# Interface substitutions in a minibinder against UPF0342 protein lp_1415

The starting design was a 75-residue minibinder that rested its first and third helices on a largely helical surface of the target, UPF0342 protein lp_1415 from Lactobacillaceae. All structures and binding effects described here were computed, not measured.

Target sequence: MAVNIYDTANQLEQELRQTKEFKELKVAYDTMKTNDSAFSLFKDFQEVQMQLSQKQMNGEELTDDEVQKAHDLADKVGNVDEIKSLMGKERNLNQLMNDLNQIITKPVQALYQN

Starting design: SADEVKKIKDQLIDFMGTDGDLAKELLAAVESLLEIAKKNPDDPKIQKAAVRSAIVILLLGLFELRQRFQGNNPQ

This is the structural model for those sequences.
Amino acid sequence: MAVNIYDTANQLEQELRQTKEFKELKVAYDTMKTNDSAFSLFKDFQEVQMQLSQKQMNGEELTDDEVQKAHDLADKVGNVDEIKSLMGKERNLNQLMNDLNQIITKPVQALYQN
Amino acid sequence: SADEVKKIKDQLIDFMGTDGDLAKELLAAVESLLEIAKKNPDDPKIQKAAVRSAIVILLLGLFELRQRFQGNNPQ
């Protein structure tokens, strides 16, 4: 019988929604959204990060002012409890996603390992 | 200065912890910059470059974490 790997992947997606890591991330995000100033600051930080990432990918030079502005936003973000909590939950989910990736990629990694 | 790179390292730990693969990679990079700054205390160009590089690592490292959630891993 043929294996349908996409059905398995869809089942994994459904089960991910039920994990502690995902549920806690959702709660932390929803909690941050109820604080308008925290949510606005988080969105500003994300936008600046994306702009910096885009310039790096395009080979464009970042100005000292752009780097300092982004670092100043990181300082502000680090002082907001709702955002710190969200980032902690992001770390936990990222670890879960890394664990899943290691499992999924194991046969290919073993193939190239010397 | 080396002190400024150390502060950025502490911020990275505060934001990302020390246990994830990405966190370990970024901390190793910032540790390398800290060592460069310590070994060149009288070179203001090296001091400034180390601080700037550490800030970029902090900001884009945090962005990289979120990109992995969003189904894009720009390896």

On binder helix 1, Gln11 hydrogen-bonded to target His71 and Asp75, while Phe15 lay against target Val77, Gly78 and Met87. Helix 3 presented a hydrophobic face running from Ile55 to Phe69, with salt bridges from Lys48 and Arg52 to target Asp64 and from Arg66 to target Glu90. Each variant was made from, and compared with, the best design so far, called the incumbent.

## Helix 3 near target Gln49 and Asp64

F63Y added a hydroxyl to binder Phe63, whose ring lay against target Gln49, Met50 and Ser53. Predicted binding was stronger, and the variant became the incumbent. Tyrosine kept the same partners, and its hydroxyl may suit this partly polar patch. Elsewhere, binder Lys7 gained a salt bridge to target Asp75, while binder Arg66 lost a hydrogen bond to target Gln49.

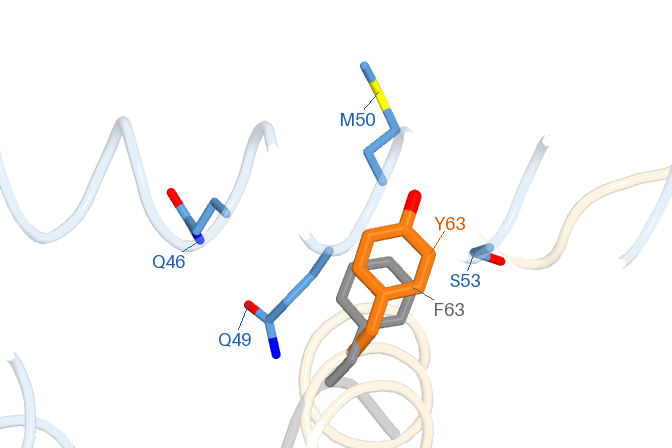
F63Y is shown with the old side chain in gray, the new one in orange, and target Gln46, Gln49, Met50 and Ser53 in blue. Dashes in these pictures mark polar contacts in a single prediction; a bond that most other predictions lack is treated as absent in the text.

R52N/Y63L replaced that tyrosine along with binder Arg52, which paired with target Asp64, hydrogen-bonded to the backbone of target Leu62 and touched target Val67. The pair weakened predicted binding. Asn52 reached only target Val67, and Leu63 no longer met target Ser53. Either loss could have contributed.

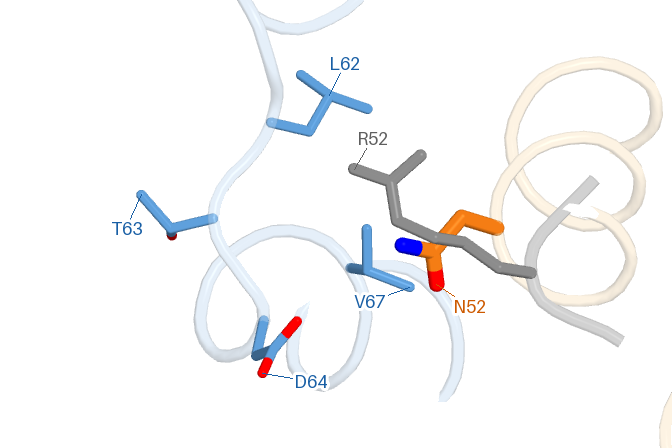
R52N is shown beside target Leu62, Thr63, Asp64 and Val67.

## Helix 1 and target Arg91

I13E put a charge at binder Ile13, which had no stable contact with the target. Predicted binding was essentially unchanged, probably because glutamate also stayed clear of the interface. The incumbent kept isoleucine.

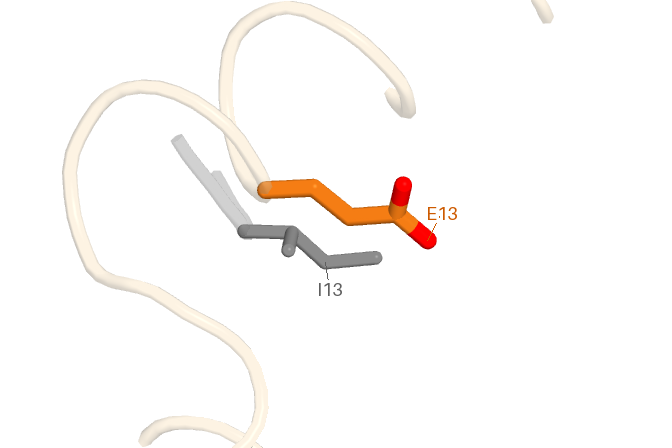
I13E is shown with no target residue close enough to draw.

M16W enlarged binder Met16, which only grazed target Arg91. The result was far weaker predicted binding. Trp16 made a backbone hydrogen bond with target Arg91 while binder Asp14 lost its own, but the contacts did not explain so large an effect.

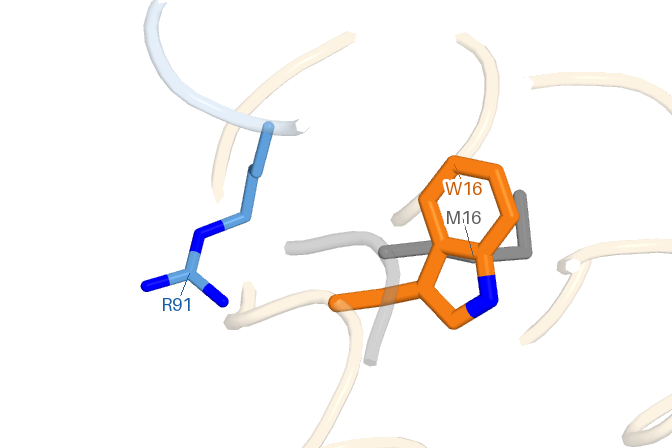
M16W is shown beside target Arg91.

## Along the face of helix 3

R52T/L59V removed the arginine paired with target Asp64 and shortened binder Leu59, which sat against target Phe45 and Ala70. Predicted binding became stronger, and both substitutions were carried forward. Val59 kept those neighbors and the backbone hydrogen bond with target Gln49, whereas Thr52 touched only target Val67. Among other shifts, binder Asp14 paired with target Lys84 and binder Asp21 hydrogen-bonded to target Gln95. Valine may have fitted its site better, but neither substitution was tested alone.

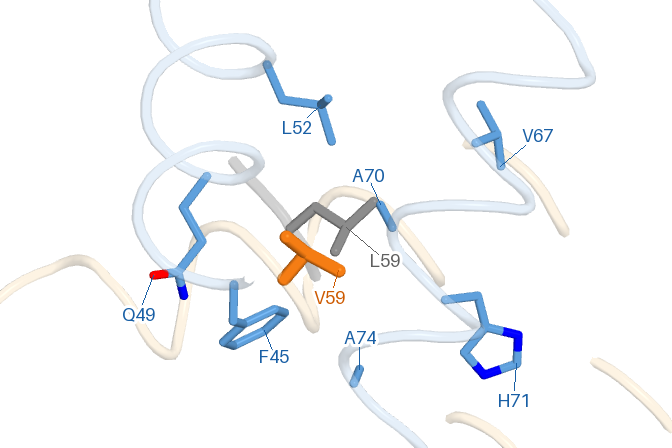
L59V is shown among target residues including Phe45, Gln49, Ala70 and His71.

E31D/T52R/L62P/F69L changed binder Glu31, away from the interface on helix 2, and three helix 3 residues. Thr52 had touched target Val67, binder Leu62 had touched target Phe45 and Met87, and Phe69 had touched target Met97. This variant showed stronger predicted binding and became the incumbent. Arg52 recovered its earlier contacts and added a salt bridge to target Glu61. Pro62 retained target Met87, and Leu69 settled against target Glu90, Leu93 and Asn94. Binder Phe15 and Leu58 also reached target Ala74, suggesting a closer overall fit that could not be assigned to any one substitution.

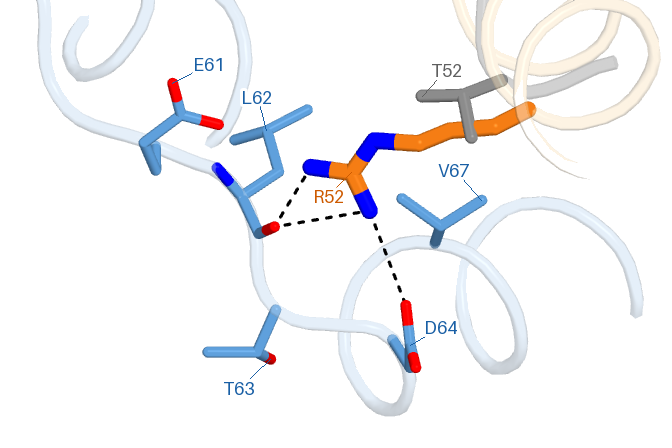
T52R is shown beside target Glu61, Leu62, Thr63, Asp64 and Val67.

In E4D/G20S/Y63R/L65Y, the first two positions lay outside the interface. Binder Tyr63 had covered target Gln49, Met50 and Ser53, and binder Leu65 had rested on target Glu90, Arg91 and Asn94. Binding was predicted to be weaker. Arg63 held only target Gln49, Tyr65 lost target Glu90, and binder Pro62 left target Met87. Asp4 and Ser20 made no lasting contact, so the helix 3 substitutions were the likelier cause.

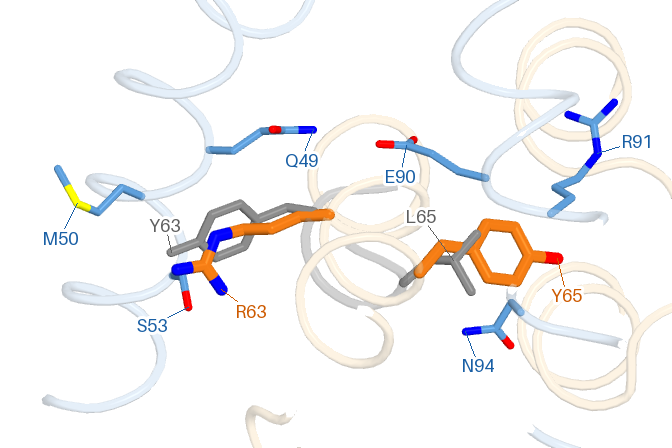
Y63R and L65Y are shown with target Gln49, Met50, Ser53, Glu90, Arg91 and Asn94.

Y63R/L65Y made just those two helix 3 substitutions, at the same target patches. Predicted binding was again weaker, so the pair was enough to cause a loss. Arg63 kept the tyrosine's partners this time, but Tyr65 still missed target Glu90. Losing the ring at 63 or adding bulk at 65 could each have been responsible.

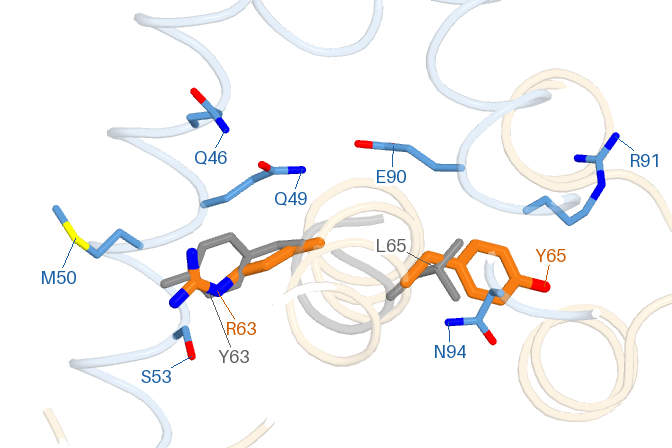
Y63R and L65Y are shown with target residues including Gln46, Gln49, Ser53, Glu90 and Asn94.

## The binder's tail and the charged contacts

Q75I altered the binder's terminal residue, which brushed target Met57. It made no appreciable difference to predicted binding and was not retained. Ile75 found no steady partner, as might be expected at a chain end.

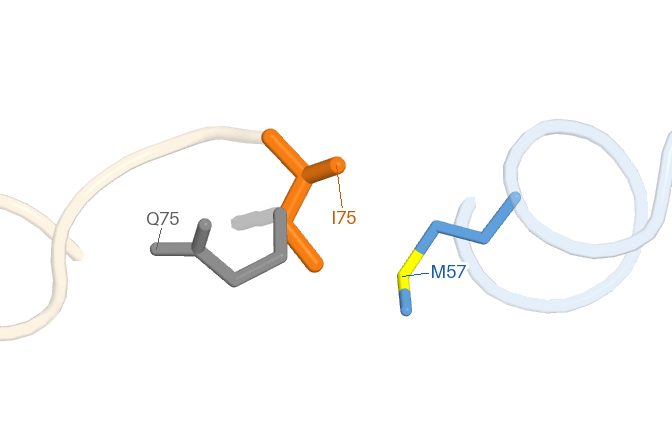
Q75I is shown near target Met57.

D14E lengthened binder Asp14, which shared a backbone hydrogen bond with target Arg91. Predicted binding held level, and the incumbent stayed. Glu14 preserved both the bond and the charge, which probably made the extra length unimportant.

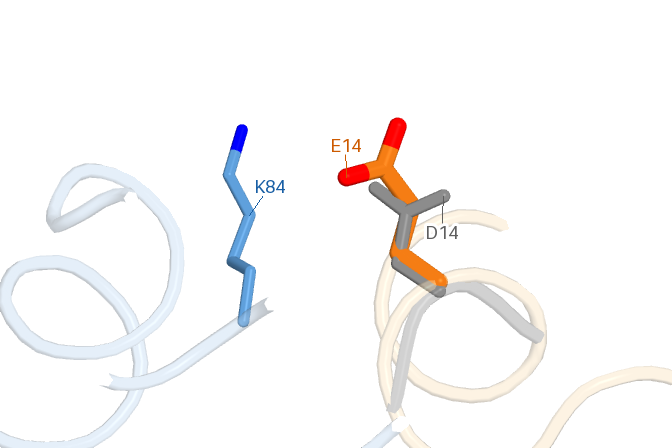
D14E is shown near target Lys84.

R52W placed an indole where binder Arg52 bridged to target Glu61 and Asp64 and bonded to the backbone of target Leu62. Predicted binding remained about the same, and arginine was kept. Trp52 gave up those polar interactions and lay against target Asp64 and Val67. Either its packing compensated or the salt bridges contributed little net energy, as is common for exposed ion pairs.

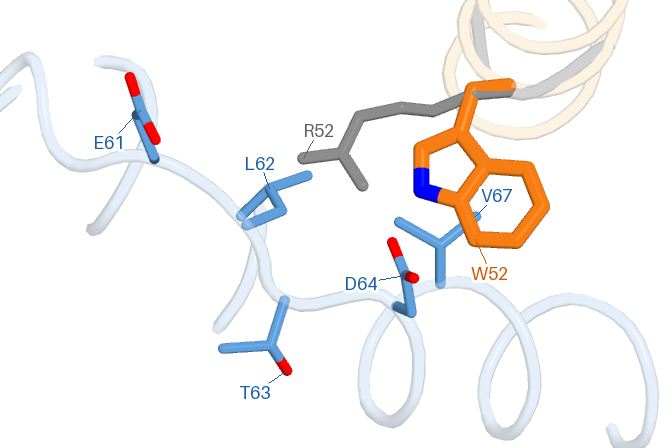
R52W is shown beside target Glu61, Leu62, Thr63, Asp64 and Val67.

## The surface around target Phe42, Gln49 and Ala74

M16Y/L58Q/R66K/P74F changed binder Met16, at the fringe of target Arg91, and Leu58, against target Ala74. It also replaced Arg66, which touched target Phe42 and paired with target Glu90, and the noncontacting tail residue Pro74. Predicted binding was far weaker. Lys66 kept the salt bridge, Gln58 added a hydrogen bond to target His71, and Phe74 stayed free, although binder Phe15 lost target Ala74. Like Trp16 before it, Tyr16 formed a backbone hydrogen bond with target Arg91 as binder Asp14 lost one. An aromatic residue at 16 was therefore a plausible, though unproven, cause.

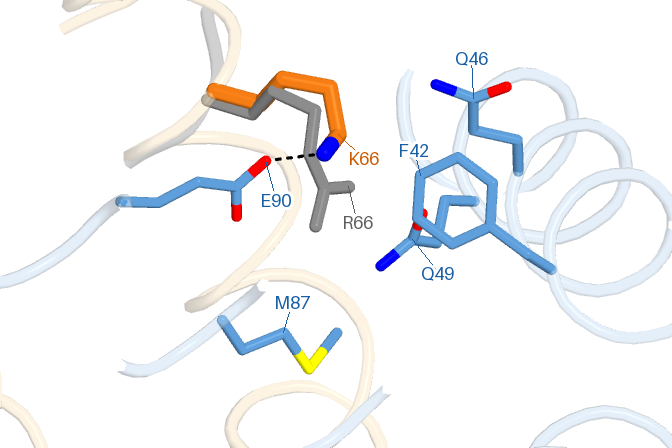
R66K is shown among target Phe42, Gln46, Gln49, Met87 and Glu90.

F15W/L60S/R66Y/P74V also replaced binder Arg66 and Pro74. Of the other two residues, Phe15 had nestled against target Ala74, Val77, Gly78 and Met87, and Leu60 against target Gln49, Ser53 and Gln56. Much weaker predicted binding followed. Trp15 extended to target Phe45, but binder Gln11 lost its hydrogen bond to target Asp75. Ser60 traded packing for a hydrogen bond to target Gln56, and Tyr66 only skimmed target Gln46 and Glu90. The lost packing and salt bridge may both have mattered, as may the larger ring at 15.

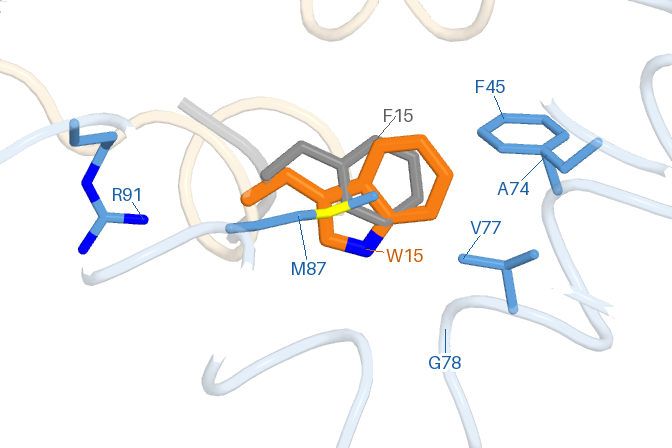
F15W is shown among target Phe45, Ala74, Val77, Gly78, Met87 and Arg91.

Y63V exchanged the binder ring spanning target Gln49, Met50 and Ser53 for a short, branched side chain. This single substitution weakened predicted binding. Val63 reached only target Gln49, and binder Pro62 lost target Met87. Together with the leucine and arginine variants, this suggested that the patch preferred a broad aromatic surface.

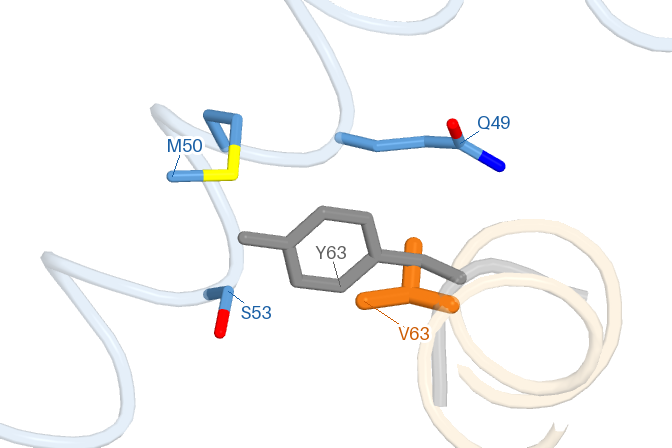
Y63V is shown beside target Gln49, Met50 and Ser53.

## The target's acidic loop and the helices beyond it

M16E/R52I/L65Y/R66T removed the binder arginines that paired with target Glu61, Asp64 and Glu90. It also replaced Met16, near target Arg91, and Leu65, against target Glu90, Arg91 and Asn94. Binding was predicted to be far weaker. The variant could not be placed reliably on the target, so no new contacts were available to explain the loss.

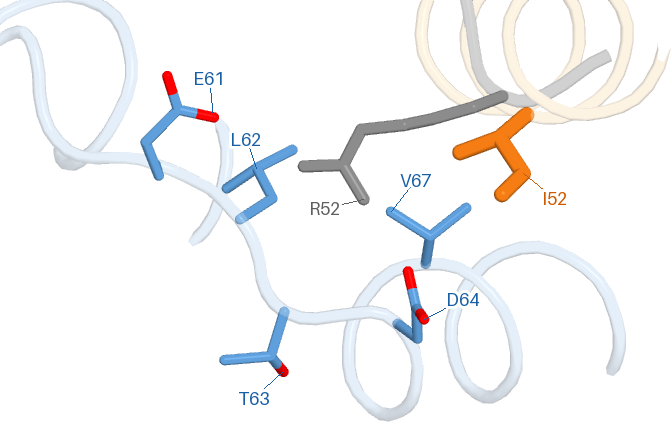
R52I is shown overlaid on the incumbent's pose, beside target Glu61, Leu62, Thr63, Asp64 and Val67.

R52K/P74N swapped the binder arginine at target Glu61 and Asp64 for another cation and changed the noncontacting tail proline. Predicted binding was comparable to that of the incumbent, which was retained. Lys52 kept the arginine's partners except target Glu61, and Asn74 remained off the target. The result was consistent with tolerance at both positions.

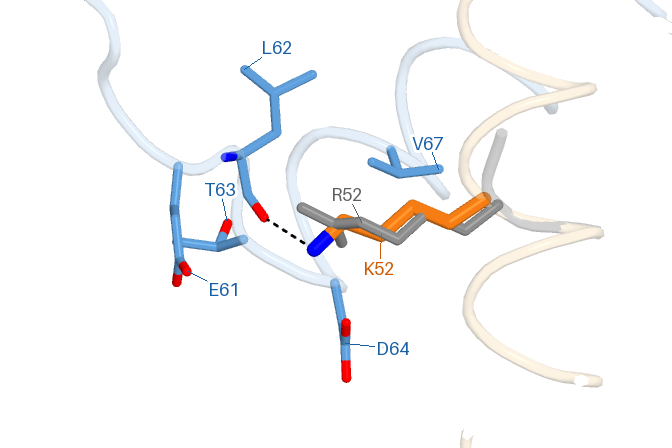
R52K is shown beside target Glu61, Leu62, Thr63, Asp64 and Val67.

Q11R/F15I/R52Y/L65S changed binder Gln11, bonded to target Asp75, and Phe15, seated between target Ala74 and Met87. It also replaced Arg52 at the target's acidic loop and Leu65 beside target Glu90, Arg91 and Asn94. The combination gave weaker predicted binding. Arg11 formed a salt bridge with target Asp75, while Tyr52 and Ser65 hydrogen-bonded to target Asp64 and Asn94, respectively. However, packing at 15 shrank to target Gly78, and packing at 65 disappeared. The new polar contacts apparently did not offset the lost nonpolar surface, though the individual effects were not separated.

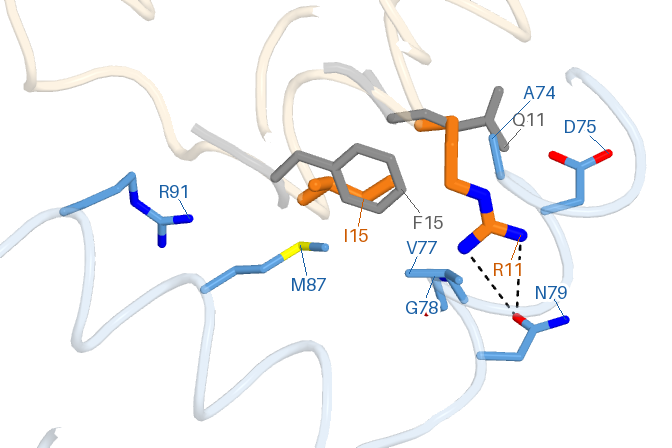
F15I and Q11R are shown with target residues including Ala74, Asp75, Gly78, Asn79 and Met87.

## What the target surface favored

The best design overall was the incumbent established by E31D/T52R/L62P/F69L. With position 52 back at arginine, it differed from the start by E31D/L59V/L62P/F63Y/F69L. Its predicted binding was far stronger than that of the starting design, and its interface was modelled with confidence.

Final design: SADEVKKIKDQLIDFMGTDGDLAKELLAAVDSLLEIAKKNPDDPKIQKAAVRSAIVILVLGPYELRQRLQGNNPQ

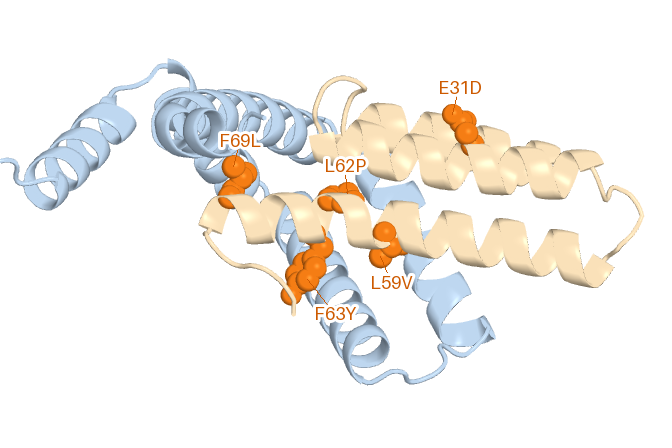
The final complex is shown with the target in pale blue, the binder in pale orange, and side chains that differ from the start as orange spheres.

The predictions favored a largely nonpolar binder face with polar contacts at its margins. The clearest preference was at binder position 63, where tyrosine outperformed both phenylalanine and valine against target Gln49, Met50 and Ser53. Binder Phe15, Leu60 and Leu65 supplied further packing, and Arg66 paired with target Glu90. Every variant replacing one of these had weaker predicted binding, although always with other substitutions present. The compact Val59, Pro62 and Leu69 were likewise favored only in combinations, and the contacts of binder Ile8, Lys48 and Ile55 were never tested by substitution.

Binder position 52 accepted arginine, lysine or tryptophan, and the substitutions tried alone at 13, 14 and 75 mattered little. The predictions argued against tryptophan at 16 and a small side chain at 63. More tentatively, they disfavored other replacements of Met16, removing Arg66, or trading hydrophobic packing at 15, 60 and 65 for added polar contacts.